# Fitting a helical minibinder to a bacterial mRNA interferase

The site on this bacterial mRNA interferase poses a mixed chemical problem. Aliphatic and aromatic side chains, which favor burial, lie among threonines and acidic residues, which need water or polar partners. A binder has to cover the first kind without stranding the second.

Target sequence: MGVVTDVAVSRGDIFLVALNPTRGQEIRKTRPCVVVSPDELNAHMGTFIVAPLTTGAYPYPFRVPCSFQGKEGHVVPDQLRTVDRERLVKRLGTLPNDTLHQLLTILQEMFAF

Starting sequence of the 67-residue minibinder: SELEELRREFRRAVAGVSPDQRRRARGEFAIFADLLEKAIRRGSPARGIELAIEALRRIIRRAEALS

Here is the predicted structure of the unmutated complex.
């Protein structure tokens, strides 16, 4: 009996993520998110740091414009979450490198790296 | 626990930094501490646990350098 191989998770990957608060009036929600945790951690953990992608967000300077799957929106680094691998529903693609570098620079400023 | 010790070290490290720098450092520490807690709870490999601890220690050292 073979073991199902987990999908590799790399920084910059975009996944559909189940962001399920267990509060009574909120049902499971899924949102595209980009993985921002370092690959050293990603290779050894079943938990990841992700930033949501959204459309219609106010374009504050710390939100990173992006186009994904024909839609324009922003990566929202002010809403970082940690998620277990089980929350990663589906791999959707990869954030372009220049957009990822812009995002990581903003995260560095936010966290006083 | 080691995480509780890291939290105590962090609180000491940020006691002397500006309120804005402390808030930013707390945000970073909190996300990596949550990552470590989840990793421990699910039984992540020892190497992943070590890397998360190293990340937290780097945050503490940076805060110490600011104070």
């Amino acid at each position: 009996m073979g073991v199902v191989t987990d999908v590799a998770v790399s920084r910059g990957d975009i996944f559909l993520v189940a962001l399920n608060p267990t509060r009574g009036q909120e049902i499971r929600k899924t949102r595209p998110c980009v993985v921002v945790s370092p690959d050293e951690l990603n290779a050894h953990m079943g938990t990841f740091i992700v930033a949501p992608l959204t459309t219609g967000a106010y374009p504050y300077p710390f939100r990173v414009p992006c186009s994904f799957q024909g839609k324009e929106g922003h990566v929202v680094p002010d809403q970082l979450r940690t998620v277990d691998r089980e929350r990663l529903v589906k791999r959707l693609g990869t954030l372009p490198n220049d957009t990822l570098h812009q995002l990581l620079t903003i995260l560095q400023e936010m966290f006083a790296f | 626990s080691e995480l509780e010790e890291l939290r105590r070290e962090f609180r000491r490290a940020v006691a002397g930094v500006s309120p804005d720098q402390r808030r930013r450092a707390r945000g970073e520490f909190a996300i990596f501490a949550d990552l470590l807690e989840k990793a421990i709870r699910r039984g992540s490999p020892a190497r992943g646990i070590e890397l998360a601890i190293e990340a937290l220690r780097r945050i503490i050292r940076r805060a110490e350098a600011l104070s």

Every structure and outcome here reflects a computed view of the interface, not a laboratory measurement.

The binder's second helix crosses the target's strand residues T47, I49 and T82. Its third helix reaches from target E40, L41 and H44 to the terminal F113. Each design is compared with the parent sequence, meaning the best one so far, and substitutions always refer to the binder.

## R62Q

With R62Q in helix 3, predicted binding is weakened relative to the parent sequence. The arginine rests against target F113, whereas the shorter glutamine finds no lasting partner, and binder I31 also loses touch with target R81. Arginine's length and flat, charged tip may suit this terminal phenylalanine better than an amide does. R62 stays.

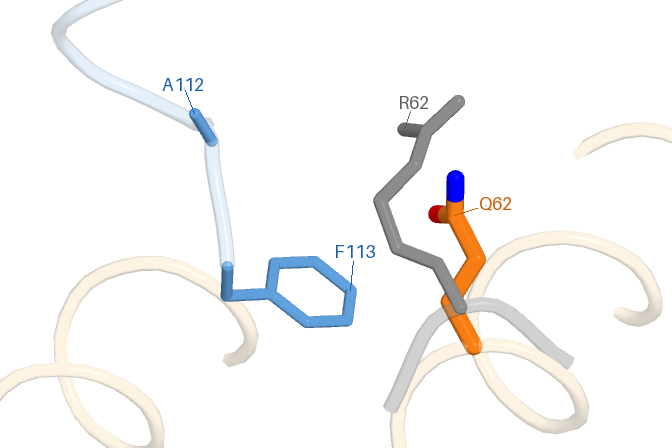
R62Q beside target A112 and F113, with the old side chain gray, the new one orange and target residues blue. Only one of the repeated predictions is pictured each time, with dashes for its possible hydrogen bonds; some don't hold up in repeat predictions, and the text doesn't count them.

## D34V

Carrying D34V, the binder is expected to attach much less firmly. In helix 2, the aspartate lies against target T82 and hydrogen bonds to it. With valine, the binder has no reliable placement. Valine's side chain cannot hydrogen bond, and its branching is less favorable in a helix, so either effect could contribute.

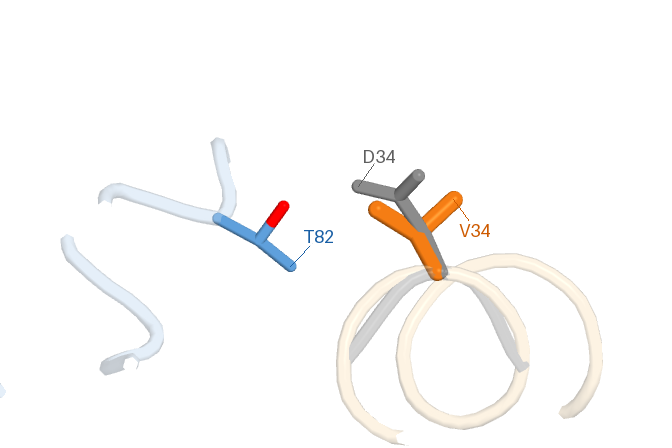
D34V overlaid on the parent's pose, next to target T82.

## R24F and L35T

After R24F and L35T, both in helix 2, the predicted affinity is far lower. In the parent sequence, R24 meets target M110 and F111, while L35 nestles among target M45, T47, F48, I49 and T82. The variant yields no trustworthy complex. A small polar threonine probably fills the leucine's space poorly, but this design cannot separate that cost from the loss of the arginine.

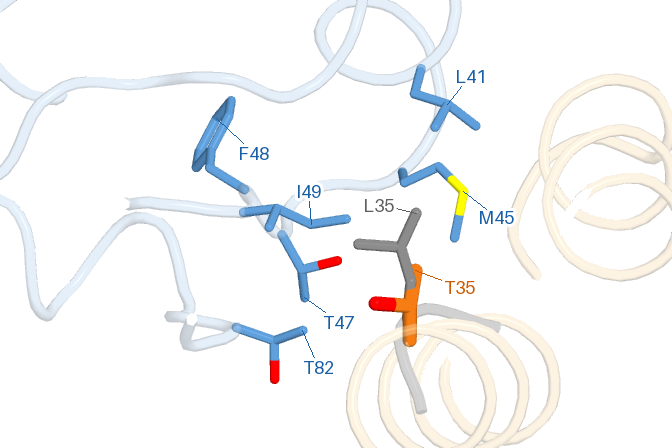
L35T among target L41, M45, T47, F48, I49 and T82.

## K38T

K38T greatly weakens modelled binding. The lysine extends from helix 2 along target T47 and hydrogen bonds to target T82, including its backbone. The threonine variant settles into no dependable arrangement. Although threonine is also polar, it is probably too short to reach the same partners.

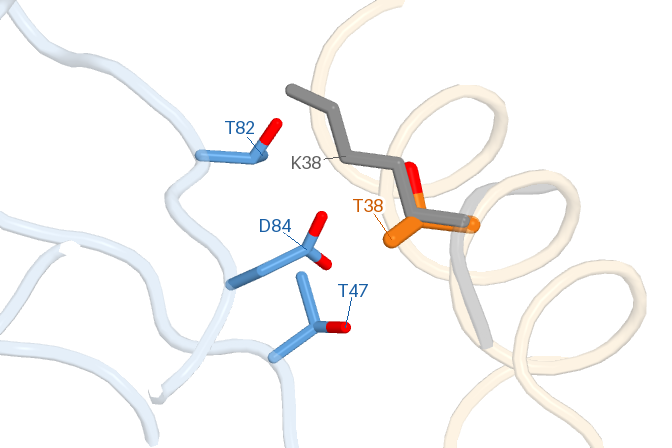
K38T superimposed on the parent's pose, with target T47, T82 and D84.

## S44Y

S44Y is predicted to give what is probably a worse binder. The serine sits in the loop between helices 2 and 3, just grazing target H44, M45 and G46. With tyrosine, the binding geometry becomes uncertain. Light contact need not mean spare room, and an aromatic ring may be too bulky for this turn.

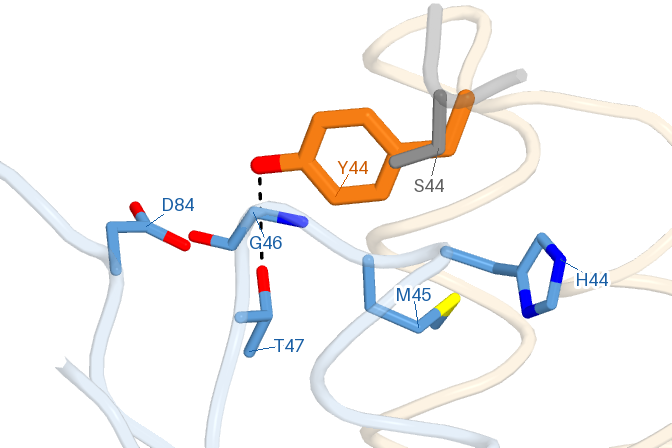
S44Y near target H44, M45, G46, T47 and D84.

## G48M

There is reason to expect that G48M makes binding much weaker. This helix 3 glycine only brushes target L41, H44 and M45, and the methionine variant cannot be placed with confidence. Methionine might seem a match for such neighbors, but the absence of a side chain may be what lets the helix approach them.

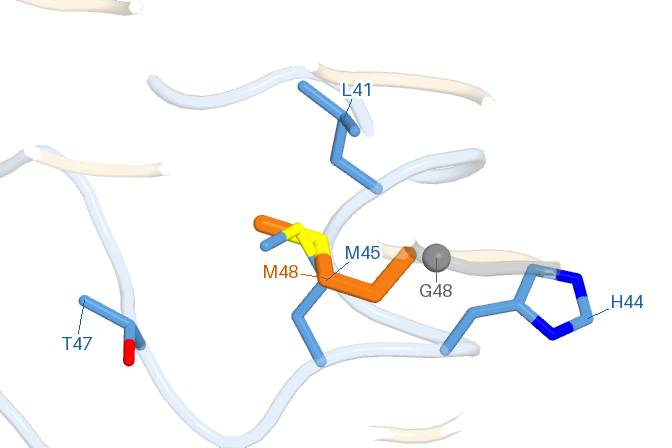
G48M laid onto the parent's pose, facing target L41, H44, M45 and T47.

## P45D and R47L

For P45D with R47L, computed binding is sharply weakened relative to the parent sequence. Binder P45, in the loop, lightly touches target H44, and binder R47, in helix 3, leans on the same histidine. No clear bound arrangement emerges afterward. The pair removes a rigid loop residue and makes the region more negative near an acidic part of the target. Either change might matter.

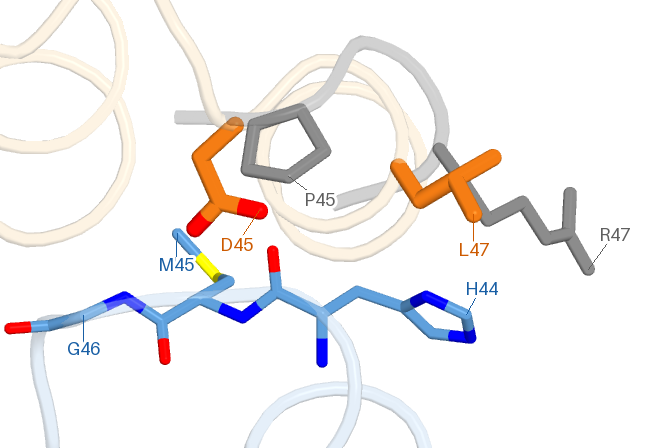
P45D and R47L overlaid on the parent's pose, with target H44, M45 and G46.

## L35S

Carrying L35S, the binder is predicted to hold the target far less firmly. Leucine covers target M45, T47, F48, I49 and T82, while serine leaves the docking unresolved. Here position 35 changes alone, which supports the inference that this patch on the target's strands needs a substantial nonpolar side chain. The starting sequence remains the parent.

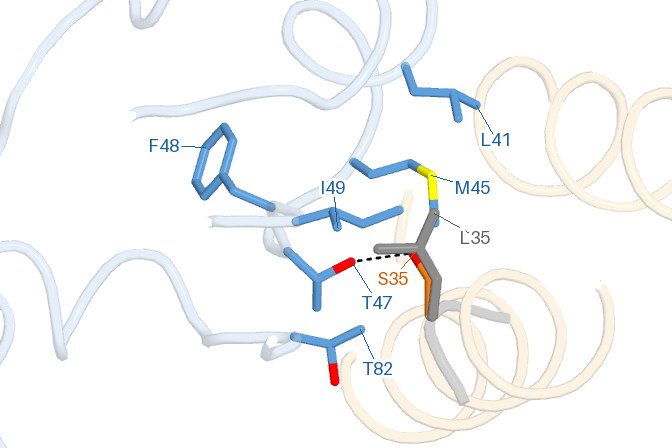
L35S surrounded by target L41, M45, T47, F48, I49 and T82.

## A39G

After A39G in helix 2, the computed affinity is much higher. Alanine and glycine both merely skim target M45 and T47, so the differences lie elsewhere. Binder L35 now reaches target L41, and binder S44 settles against target M45 and hydrogen bonds to its backbone.

Glycine usually costs some helix stability, but removing a methyl group here may let the helix and the following loop sit closer to the target. A39G is carried forward in the new parent sequence.

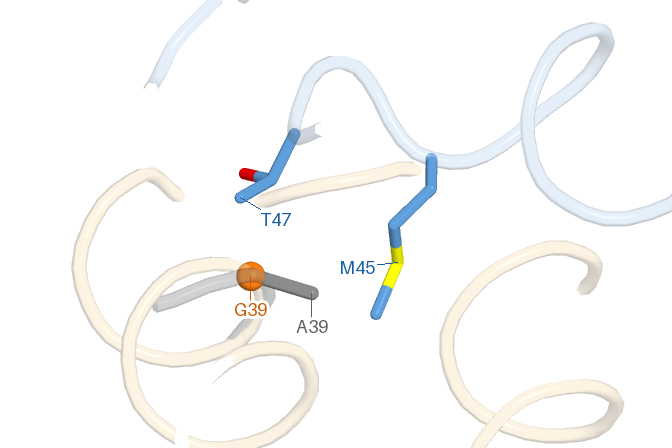
A39G opposite target M45 and T47.

## R47E and G48V

Together, R47E and G48V severely weaken predicted binding. In the parent's helix 3, R47 lies on target H44 and G48 grazes target L41, H44 and M45. The variant has no convincing position on the target. Glutamate could be repelled by target E40, and valine could crowd the target helix, but their shares of the loss are unknown.

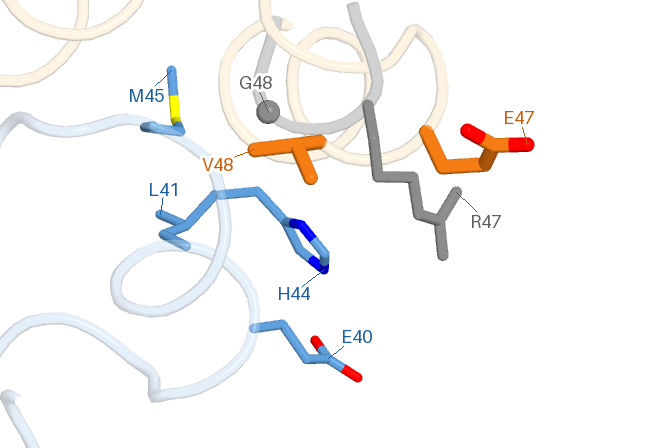
R47E and G48V beside target E40, L41, H44 and M45.

## L51A and A63I

The prediction for L51A with A63I is probably a much worse binder. Both sit in helix 3, where L51 covers target E40, L41 and H44, and A63 meets target F113. The new complex is too uncertain to read contacts from. One substitution may leave a gap and the other may overfill a contact, though neither is tested alone.

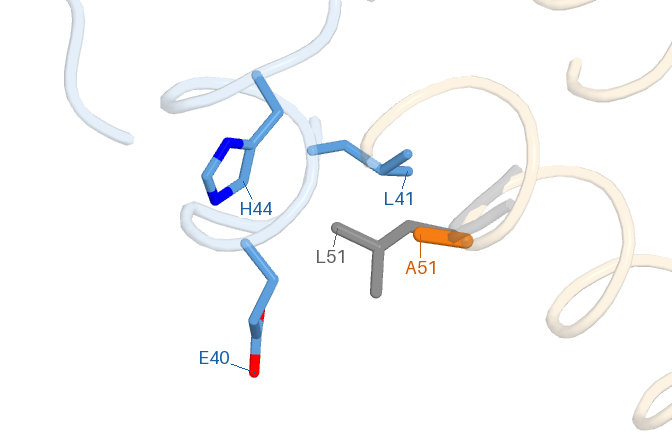
L51A superimposed on the parent's pose, with target E40, L41 and H44.

## A52V and L66A

There is reason to expect that A52V with L66A, both in helix 3, makes binding stronger. Where A52 hardly reaches target L41 and M45, valine packs against both. Position 66 touches target F113 as either leucine or alanine. Binder R47 gains a salt bridge to target E40, while binder I31 loses target T82 and binder L35 loses target L41.

Better nonpolar filling by valine is a plausible explanation, but the credit belongs to the pair. Both substitutions join A39G in the parent sequence.

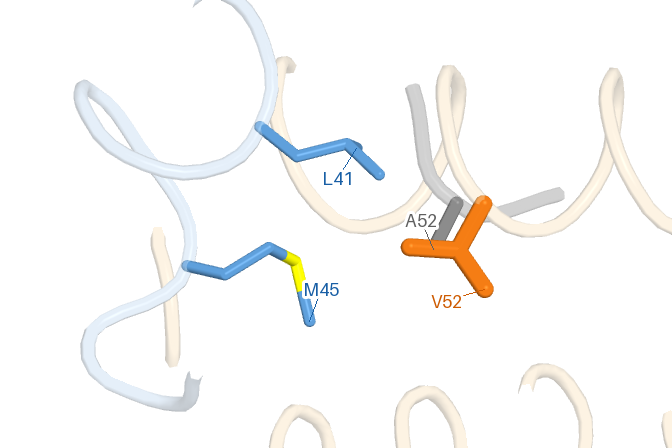
A52V facing target L41 and M45.

## G48Q

With G48Q, modelled binding is greatly weakened relative to the parent sequence. Glutamine presses on target L41, H44 and M45, which glycine only brushes, and hydrogen bonds to the backbone of target E40. However, the binder shifts: its L35 leaves target F48 and T82, and its R47 leaves target H44. The new local contacts appear to come at the expense of the wider fit.

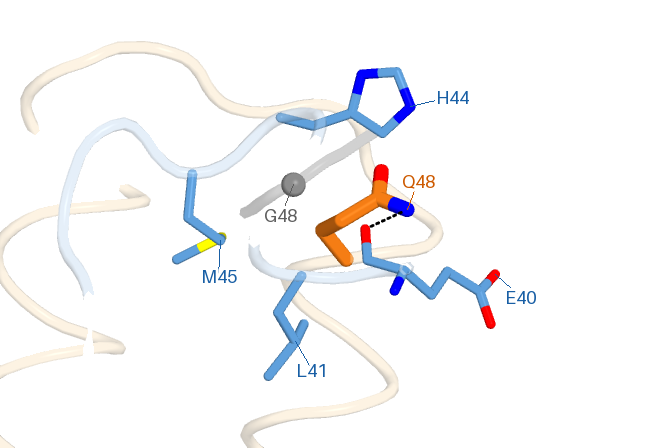
G48Q among target E40, L41, H44 and M45.

## R47L

Carrying R47L alone, the binder is expected to attach far less firmly. The parent's arginine pairs with target E40 and lies against target H44, whereas the leucine variant lacks a credible binding mode. Leucine keeps some hydrocarbon surface but has no charge, which suggests that this position benefits from both reach and a positive tip.

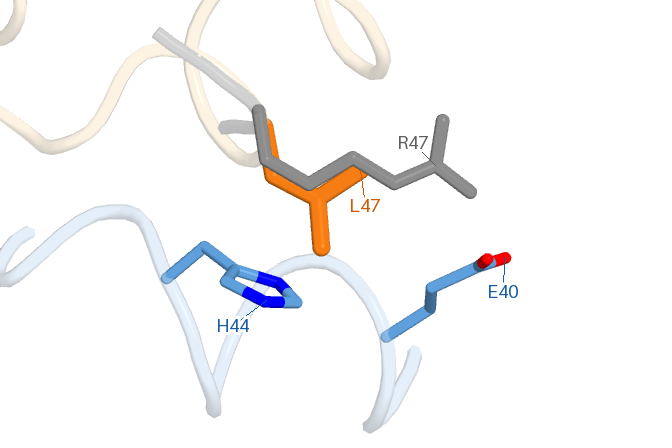
R47L laid onto the parent's pose, near target E40 and H44.

## R62F

After R62F, the predicted affinity is much lower. Phenylalanine contacts target F113 just as arginine does, so the contacts do not explain the drop. Taken with R62Q, the result suggests that arginine supplies something, perhaps charge, that neither an amide nor an aromatic ring replaces.

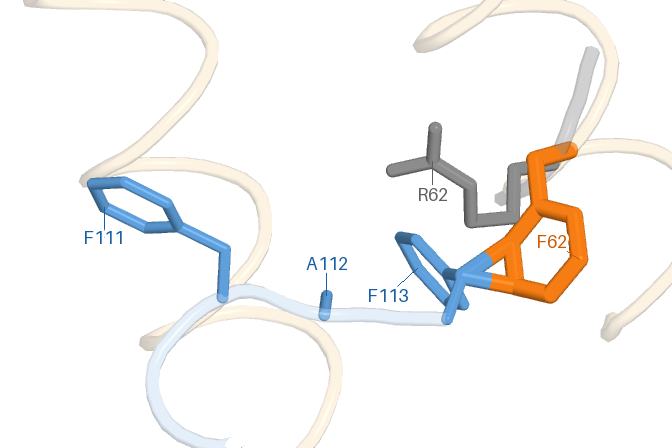
R62F alongside target F111, A112 and F113.

## E28Q and L51F

E28Q with L51F greatly weakens computed binding. In helix 2, glutamine keeps the glutamate's contact with target F111. In helix 3, phenylalanine keeps the leucine's contacts with target E40 and L41 and adds target P38. These contacts offer no clear cause, and the loss cannot be assigned to either substitution.

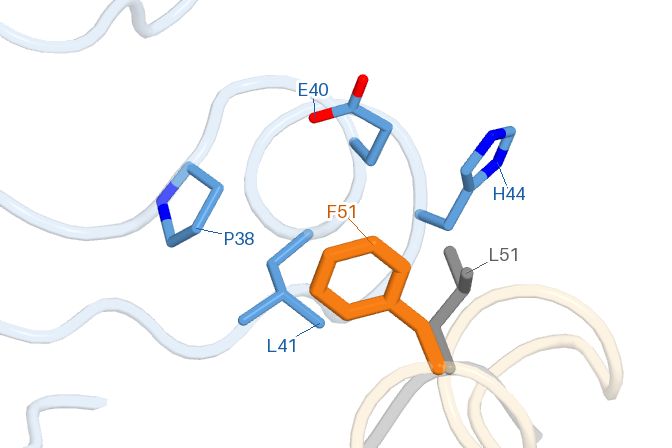
L51F next to target P38, E40, L41 and H44.

## A55R

A55R in helix 3 probably makes a better binder, according to the prediction. Alanine has no consistent contact with the target, and arginine only just reaches target P38. Elsewhere, binder R24 gains target F113, and binder I31 picks up target R81 and T82.

So light a touch hardly explains the gain, which may instead reflect a small adjustment in how the helices sit. A55R is carried into the parent sequence.

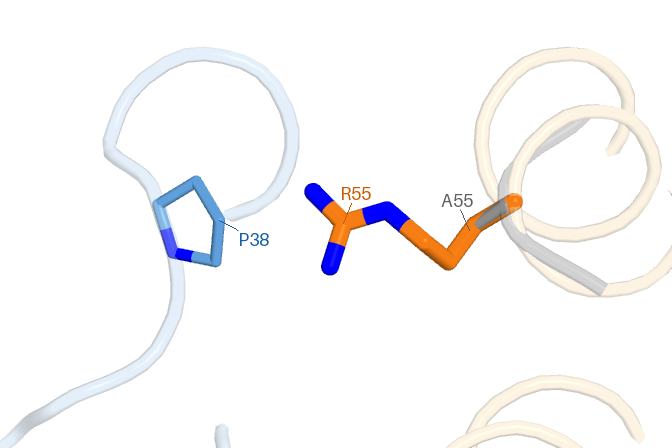
A55R near target P38.

## G48F

There is reason to expect that G48F makes binding far weaker. Glycine's glancing contact with target L41, H44 and M45 gives way to a complex with no well-defined geometry. Flexible nonpolar, polar and aromatic replacements each fare badly on their own here, which points to lack of space as the shared problem.

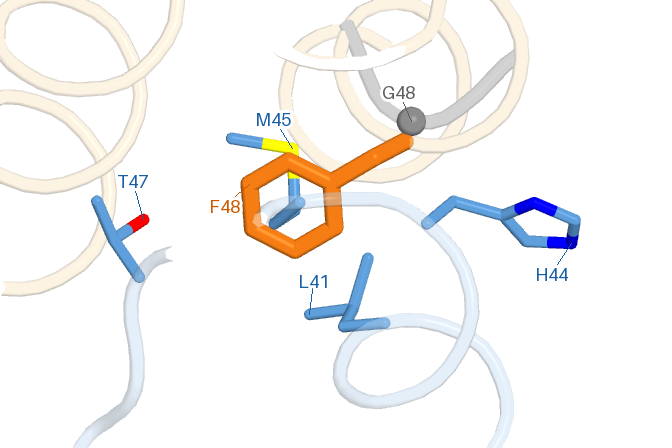
G48F overlaid on the parent's pose, with target L41, H44, M45 and T47.

## L35I

With L35I, predicted binding is weakened relative to the parent sequence. Isoleucine retains target T47, I49 and T82 but trades target F48 for M45. Binder K38 gains a salt bridge to target D84, and binder R42 a hydrogen bond to target T47. Against that, binder R24, I31 and D34 lose their packing with target F111, R81 and T82, respectively.

Leucine and isoleucine are isomers, so shape seems to matter here as well as nonpolar bulk. L35 stays.

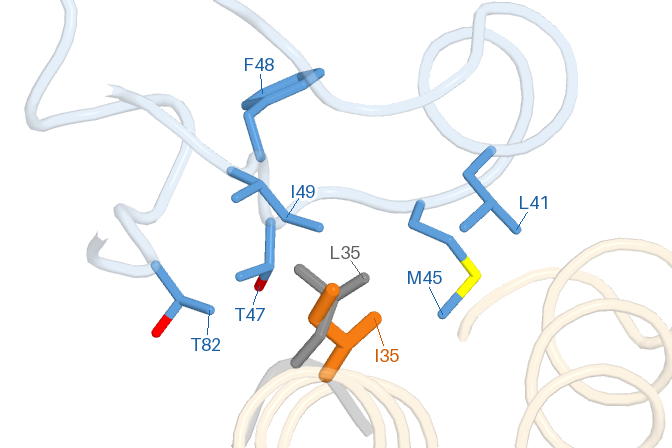
L35I amid target L41, M45, T47, F48, I49 and T82.

## What this target wants from a binder

The best design of the series carries A39G, A52V, A55R and L66A. It is predicted to bind far better than the starting sequence, and its interface is modelled with confidence.

Final sequence: SELEELRREFRRAVAGVSPDQRRRARGEFAIFADLLEKGIRRGSPARGIELVIERLRRIIRRAEAAS

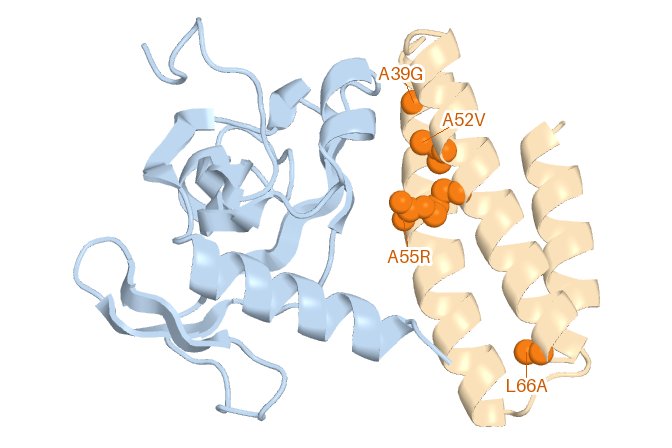
The whole final complex, with the target pale blue, the binder pale orange and the side chains that differ from the start as orange spheres.

Along helix 2, the predictions favor a nonpolar center with polar partners beside it. Binder I31, F32 and L35 cover target I49, and leucine at 35 is preferred over both serine and isoleucine. Binder D34 and K38 hydrogen bond to target T82, and swapping them for valine and threonine, respectively, is costly. Binder R42 pairs with target D84 and E86, though no design varies it.

Around the loop and the start of helix 3, the predictions favor small residues: glycine at binder positions 39 and 48, and serine over tyrosine at 44. Next to these, binder R47 offers a long, positive side chain to target E40 and H44, while binder L51 and V52 cover target L41. The evidence for those two comes only from paired substitutions. Arginine is also preferred to alanine at 55.

At the target's C-terminal end, binder R24 and E28 meet target F111, and binder R24, R62 and A66 help surround target F113. Arginine at 62 is favored over glutamine and phenylalanine.

The changes to avoid, on these predictions, are adding a side chain at binder position 48, shrinking or reshaping L35, and removing the charged residues at 34, 38, 47 or 62. A new contact appears worthwhile only when the binder as a whole stays well seated.